# Minibinder substitutions against a bacterial DUF3150 domain-containing protein

Target sequence: MNLTHDAMLVGLRITAWSGRLYDRKASTHVAVHHEASVSAGRYNKCLLPRAAFAALTATMSAARGAHYANTLPWDDQGSRLLTVANYERYTEVMDELRERMIRERARFIEDYDDNIDKARLDLGKLFRIEDYPSKEALQGKFGLSYRIIPVLDADHFMAKLASDDTDRVKRDIESQIEERLHDAVGDLYRRLGEAVERVSERLREDDEGKPLVFRDSMIGNIRDLVDVVPRLNIFGDETLAQLCGQVKDRIAGVEPDALRPSKTFDPAARTRVKRDADALAEKFAGYFGEGDGEAAEPAREAA

Starting binder sequence: GLELSYDPKTHTFSYTSDDDFDEDDAREYGRKLMNNPYALQKLYDSFKEEGDPDDDFSFEEFALDFADAFGLEFDLEFYF

Structure prediction before any mutation:
């Protein structure tokens, strides 16, 4: 496998203005009133209504989701692996979202004075017009961009190394690349397994025998995933391709209305899809349950 | 240890901890996570997975509420 020919590194950068500002005077007032340290509590006022940011926040979330859905993990320093096979789709989606960000930023700026008027009512005596950036400054406070960097192979650095070092450096680099590709394969198995498991969970009934809610997106997400996985399967893992094909054949083609109460409800299809999802989820669990410890999330208990 | 909770309906992020965890420790913990959005994203994902499926909150809203709870200054720049 030659990653120089088959992949790139990409990073996504999102810049956002929080619309929140530390109010030292209000924070000091509370601390003095309660005879507490100012550092014991901070008051951060919301300079605009939360609704003012909704479209920008949605665009940022869509960009982050599309970035992750269309790439493989590579490192924890903000680089992801973009396959050549998925390059055109990735850039199409991300460029559209970048243009959407530009439009929503312009709309935010167009609505800015009206939203300041709303904030004046909400903030009362805490309101200060000097807290509000100029419209010119706002142009720089929201941004979405991505960068593409070539993947260098071991041979890029060999011309300057002593001959004794060349073989060792090359083997070290190749070993590191191999480890990261192994992790990327695990990620594809994990994505498929989790998606199938979610379908299985939503086809259960609650403790009273009532069907759980089954949304259109449960099948839509499966369809999107089986579409992209072949373009992310950089080294042609045949087992992954076969399992992805089984998810496509057994689950992705089913209409959501067949799986829930509706005029086209099909209880036999619901039973079959749940059985197939359970069986597939078990197969995927076998592929990522051994070998690698995954970094624990910083969850509710931080180290 | 440190235990975290988040209510997206009220935008309230809070924590409980052992007696040794003071406000300086909280600020340092918050600073470390905000400087590593990958770690913060994993925390967000855990609350989305384990929380009420009817709760709809973005990573960006979560990050703002996290920064508020840990006393951090805000203009946000994320790398993914």

All structures were computed models of the binder with its target, and all binding outcomes were predictions drawn from them rather than measurements.

## The third strand and the binder's helices

With E to D at position 77, the binder was predicted to hold the target far more tightly than the starting design did. In the binder's third strand, E77 had formed a salt bridge with target R13. D77 kept it and also packed against target T15, so the shorter acid may have fitted closer to the target's strand. Nearby, binder E73 and D75 gained contacts with target Y22 and W17, respectively, while binder F74 lost those with target S18 and R20. This mutant became the incumbent, the design on which further substitutions were made.

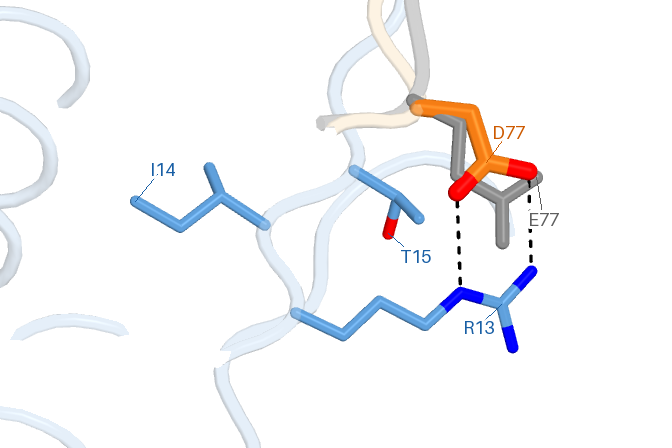
E to D at position 77, with the old side chain in gray, the new one in orange, and target R13, I14 and T15 in blue. In every panel, a dashed line is a polar contact in that particular model; the text goes by what most predictions agree on, which may be fewer bonds.

The mutant combining L to Y at position 43 with F to P at position 59 was expected to bind far less avidly than the incumbent. Binder L43, in the second helix, had rested against target R300, and binder F59, in the third, against target R64. The mutant could not be placed reliably on the target. Proline may have disturbed the third helix, but the effects of the two substitutions could not be separated, and both were dropped.

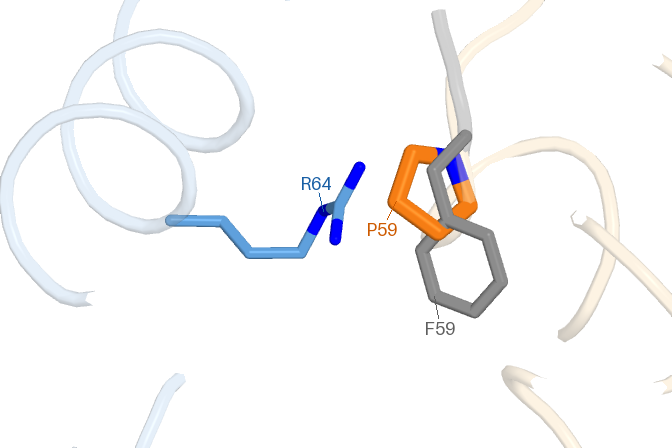
F to P at position 59, with target R64.

A to L at position 39 left predicted affinity about as it was. Binder A39, in the second helix, had only grazed target A299, and leucine found no lasting partner on the target. The extra hydrophobic bulk apparently had little to cover, and alanine stayed.

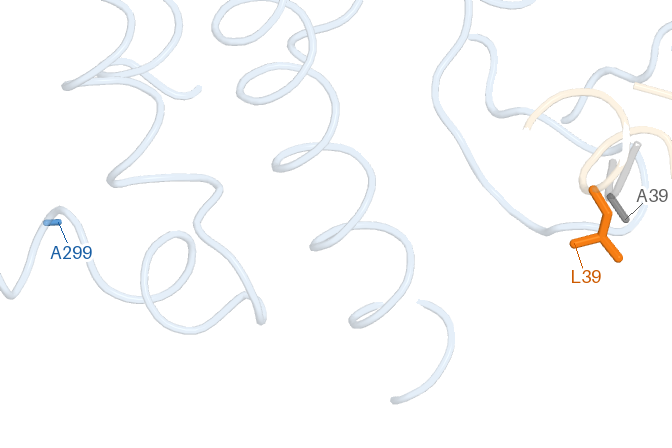
A to L at position 39, with target A299.

With F to M at position 80, the modelled binder appeared to bind far less tightly. At the end of the third strand, F80 had paired its backbone with target L12, made a backbone hydrogen bond to target H67, and nestled among target L12, I14, R64 and Y68. No dependable binding arrangement emerged with methionine. A flexible side chain probably could not replace the broad, rigid ring in this hollow, so F80 was retained.

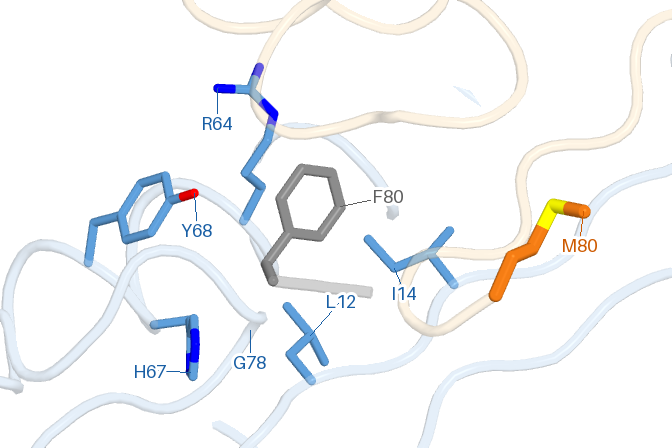
F to M at position 80, overlaid on the earlier design's pose, with target L12, I14, R64, H67 and Y68.

The mutant with F to D at position 59 was predicted to bind far less avidly than the incumbent. Binder F59 had lain against target R64, whereas the aspartate mutant's placement was uncertain. Although an acid can pair with arginine, this site seemed to favor a ring lying along the arginine side chain, which would also fit the earlier proline-containing mutant. The substitution was discarded.

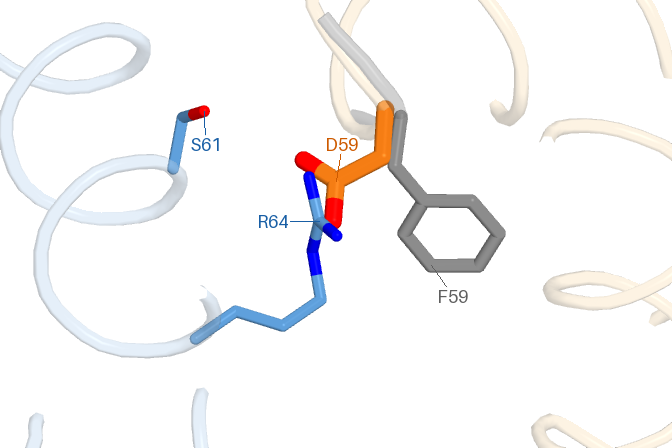
F to D at position 59, overlaid on the earlier design's pose, with target S61 and R64.

Y to D at position 44 sharply weakened predicted affinity. Binder Y44, in the second helix, had made no persistent contact with the target, yet the mutant had no well-defined place on it. Interface contacts did not explain the loss. The tyrosine may have supported the binder's own fold, and it was kept.

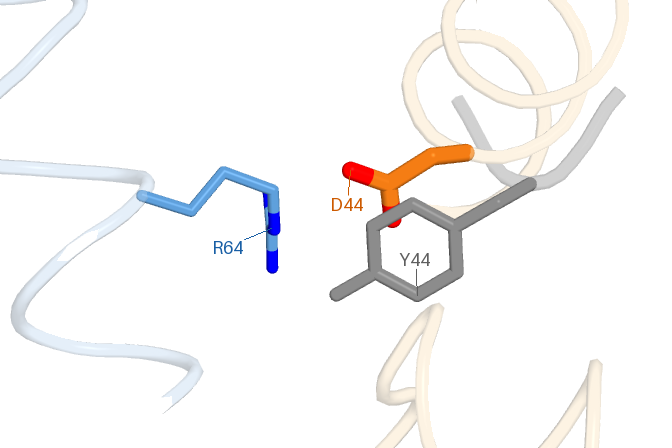
Y to D at position 44, overlaid on the earlier design's pose, with target R64.

With Y to E at position 29, computed binding was far weaker. Binder Y29, in the first helix, had packed against A302 in the target's C-terminal tail, while glutamate made no stable contact. A charged side chain was presumably a poor replacement for a ring beside a small nonpolar residue. The incumbent still carried only the substitution at position 77.

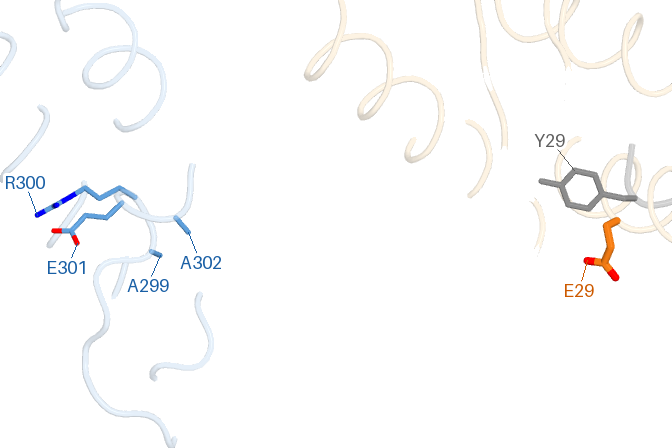
Y to E at position 29, with target A299, R300, E301 and A302.

## Around the third helix and its flanking loops

The mutant combining S to F at position 58 with Y to E at position 79 was expected to bind more avidly than the incumbent. Binder S58, in a loop, had only brushed target T57 and S61, whereas F58 lay against T57, A58 and S61 on that target helix. In the third strand, Y79 had packed against and hydrogen-bonded to target R13, while E79 made only glancing contact with target L12, R13 and R147. Binder Y38 also gained contact with target G78. Better coverage of the helix, an acid near the arginines, or both could have helped. The pair was carried forward in the new incumbent.

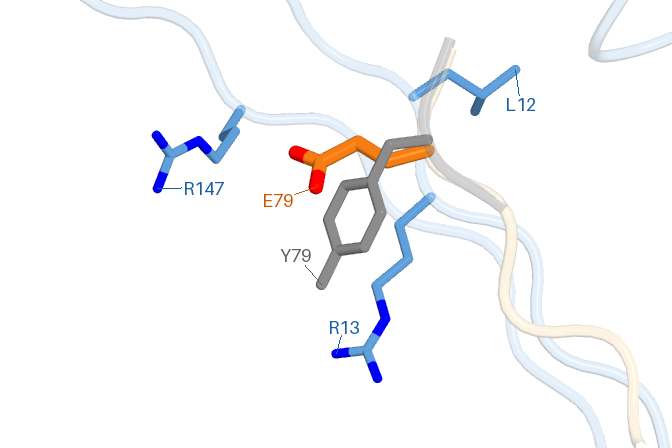
Y to E at position 79, with target L12, R13 and R147.

Q to M at position 41, together with E to N at position 73, left predicted affinity essentially unchanged. In the second helix, M41 preserved the glutamine's packing against target R64 and Y68 but lost its hydrogen bonds to them. In the loop before the third strand, N73 kept a hydrogen bond to the backbone of target Y22 but gave up packing against target L21 and Y22. Binder L76 gained contact with target M60. The losses were apparently minor or offset, and neither substitution was adopted.

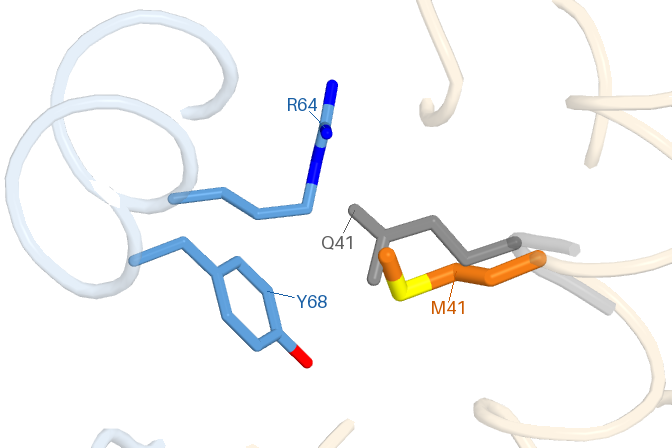
Q to M at position 41, with target R64 and Y68.

With F to P at position 58 and E to W at position 79, the modelled binder appeared to bind about as tightly as the incumbent. Proline touched only T57 on the target helix, while tryptophan spread over target G11, L12, R13 and R147. Binder Y38 and Q41 lost their packing against target G78 and R64, respectively. Gains along the strand may have balanced losses elsewhere, or both positions may simply have been tolerant. F58 and E79 stayed.

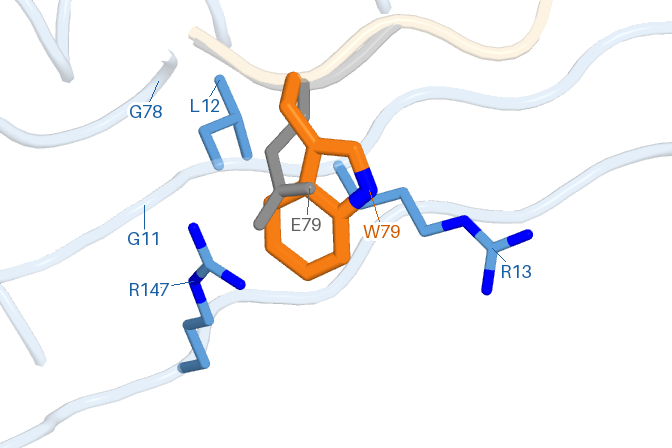
E to W at position 79, with target G11, L12, R13 and R147.

The mutant combining H to F at position 11 with E to K at position 73 was predicted to bind less avidly than the incumbent. In the second strand, F11 leaned on target R50 as histidine had. K73, however, lost the glutamate's contacts with target L21 and Y22, and binder L64 lost its hold on target R20. These changes pointed toward the charge reversal, although it was never tested alone. Both substitutions were dropped.

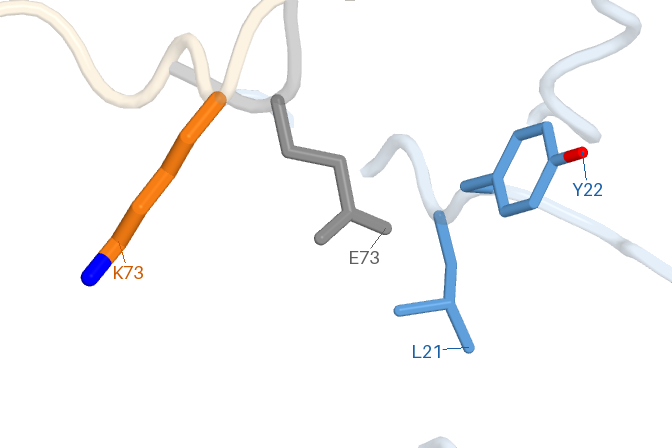
E to K at position 73, with target L21 and Y22.

D to E at position 68 left computed affinity much the same. In the third helix, either acid formed a salt bridge with target R20 and a hydrogen bond with target N44, while packing shifted from R20 to N44. With the charge preserved, the extra length seemed to matter little. D68 was retained.

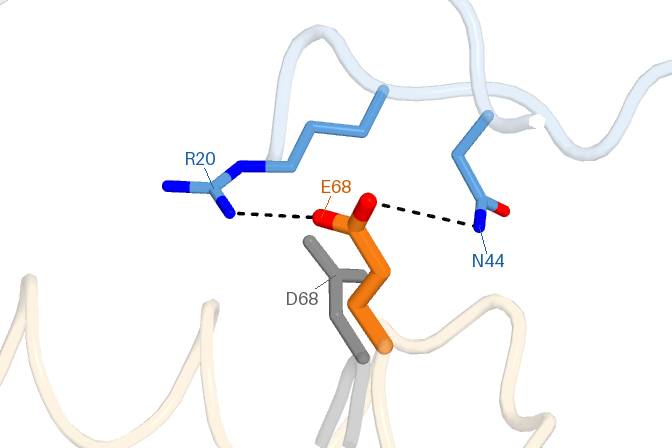
D to E at position 68, with target R20 and N44.

## The start of the third strand and the loop after the second helix

With L to I at position 76, the binder was predicted to bind about as tightly as before. In the third strand, L76 had paired its backbone with target A16 and packed against that residue. Isoleucine did the same and also reached target I14 and M60, while the preceding binder loop gained backbone hydrogen bonds to target S18, R42 and N44. The added contacts brought no clear benefit, so the incumbent stood.

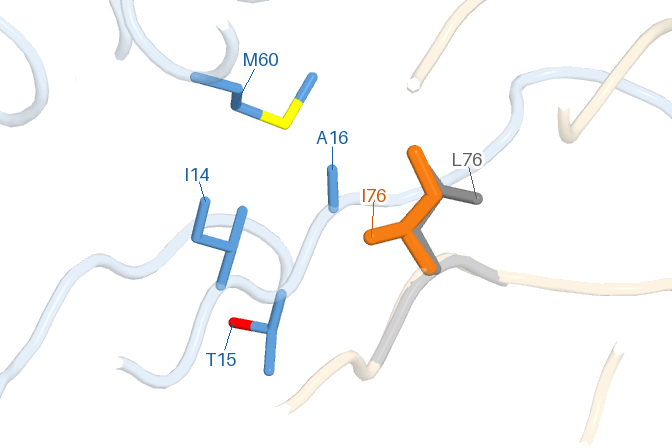
L to I at position 76, with target I14, T15, A16 and M60.

The mutant with L to Y at position 76 was expected to bind more avidly than the incumbent. Tyrosine kept the backbone pairing and packed against target I14, A16 and M60, although some contacts elsewhere lapsed, including the hydrogen bond from binder D68 to target N44. Isoleucine had reached the same partners, so their identity alone did not explain the gain. The larger, flat ring may have filled this nonpolar patch more completely. This mutant became the incumbent.

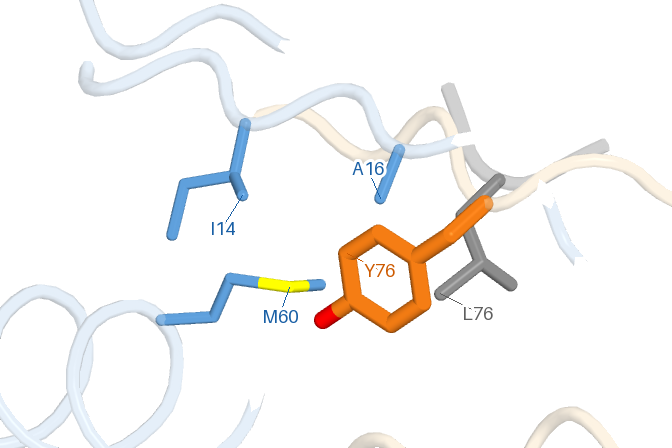
L to Y at position 76, with target I14, A16 and M60.

P to V at position 53 greatly weakened predicted affinity. In the loop after the second helix, the backbone of P53 had hydrogen-bonded to target R215, whereas valine had no consistent target contact. The binder's N-terminus also formed new backbone pairing with the target's tail, bringing binder E3 near the similarly charged target E301. Proline may have held the loop in a shape suited to the target, and it was kept.

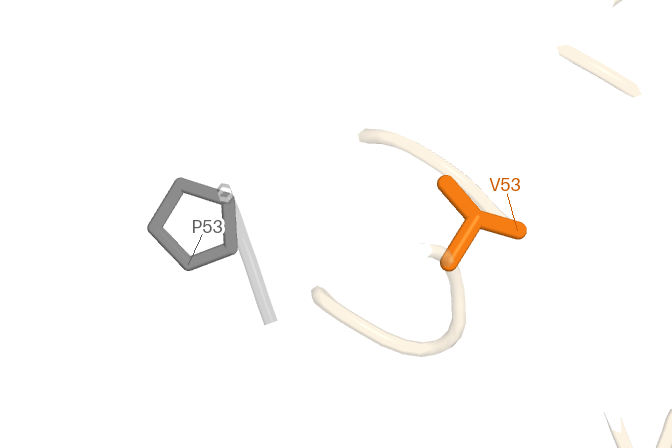
P to V at position 53, with the old binder overlaid on the new pose.

## The interface as a whole

The best design carried S to F at position 58, L to Y at position 76, E to D at position 77 and Y to E at position 79. It was predicted to bind far better than the starting design, and its interface was modelled with confidence.

Final binder sequence: GLELSYDPKTHTFSYTSDDDFDEDDAREYGRKLMNNPYALQKLYDSFKEEGDPDDDFFFEEFALDFADAFGLEFDYDFEF

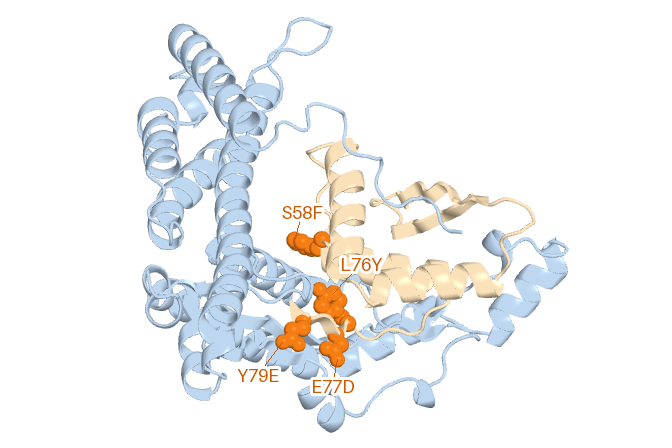
The final complex, with the target in pale blue, the binder in pale orange, and side chains that differ from the start as orange spheres.

The predictions favored a binder strand whose positions 76, 78 and 80 paired backbones with target A16, I14 and L12. That strand did best with aromatic rings at both ends: Y76 against target I14, A16 and M60, and F80 against target I14, R64 and Y68. Between them, the short acid D77 was preferred beside target R13. Binder F58 on the target helix and binder E79, which formed a salt bridge with target R147 in the final model, helped as a pair, though proline and tryptophan together did about as well.

On the third helix, the favored design kept a ring at position 59 against target R64, with acids at positions 60, 65 and 68 facing the target's R64, R50 and R20. Either acid served at 68. The predictions argued against replacing binder Y29, Y44 or F59 with an acid, F80 with methionine, or P53 with valine, and against combining Y43 with P59 or F11 with K73. Overall, they favored well-placed aromatic rings, acids facing the target's arginines, and preservation of residues that probably maintained the binder's shape.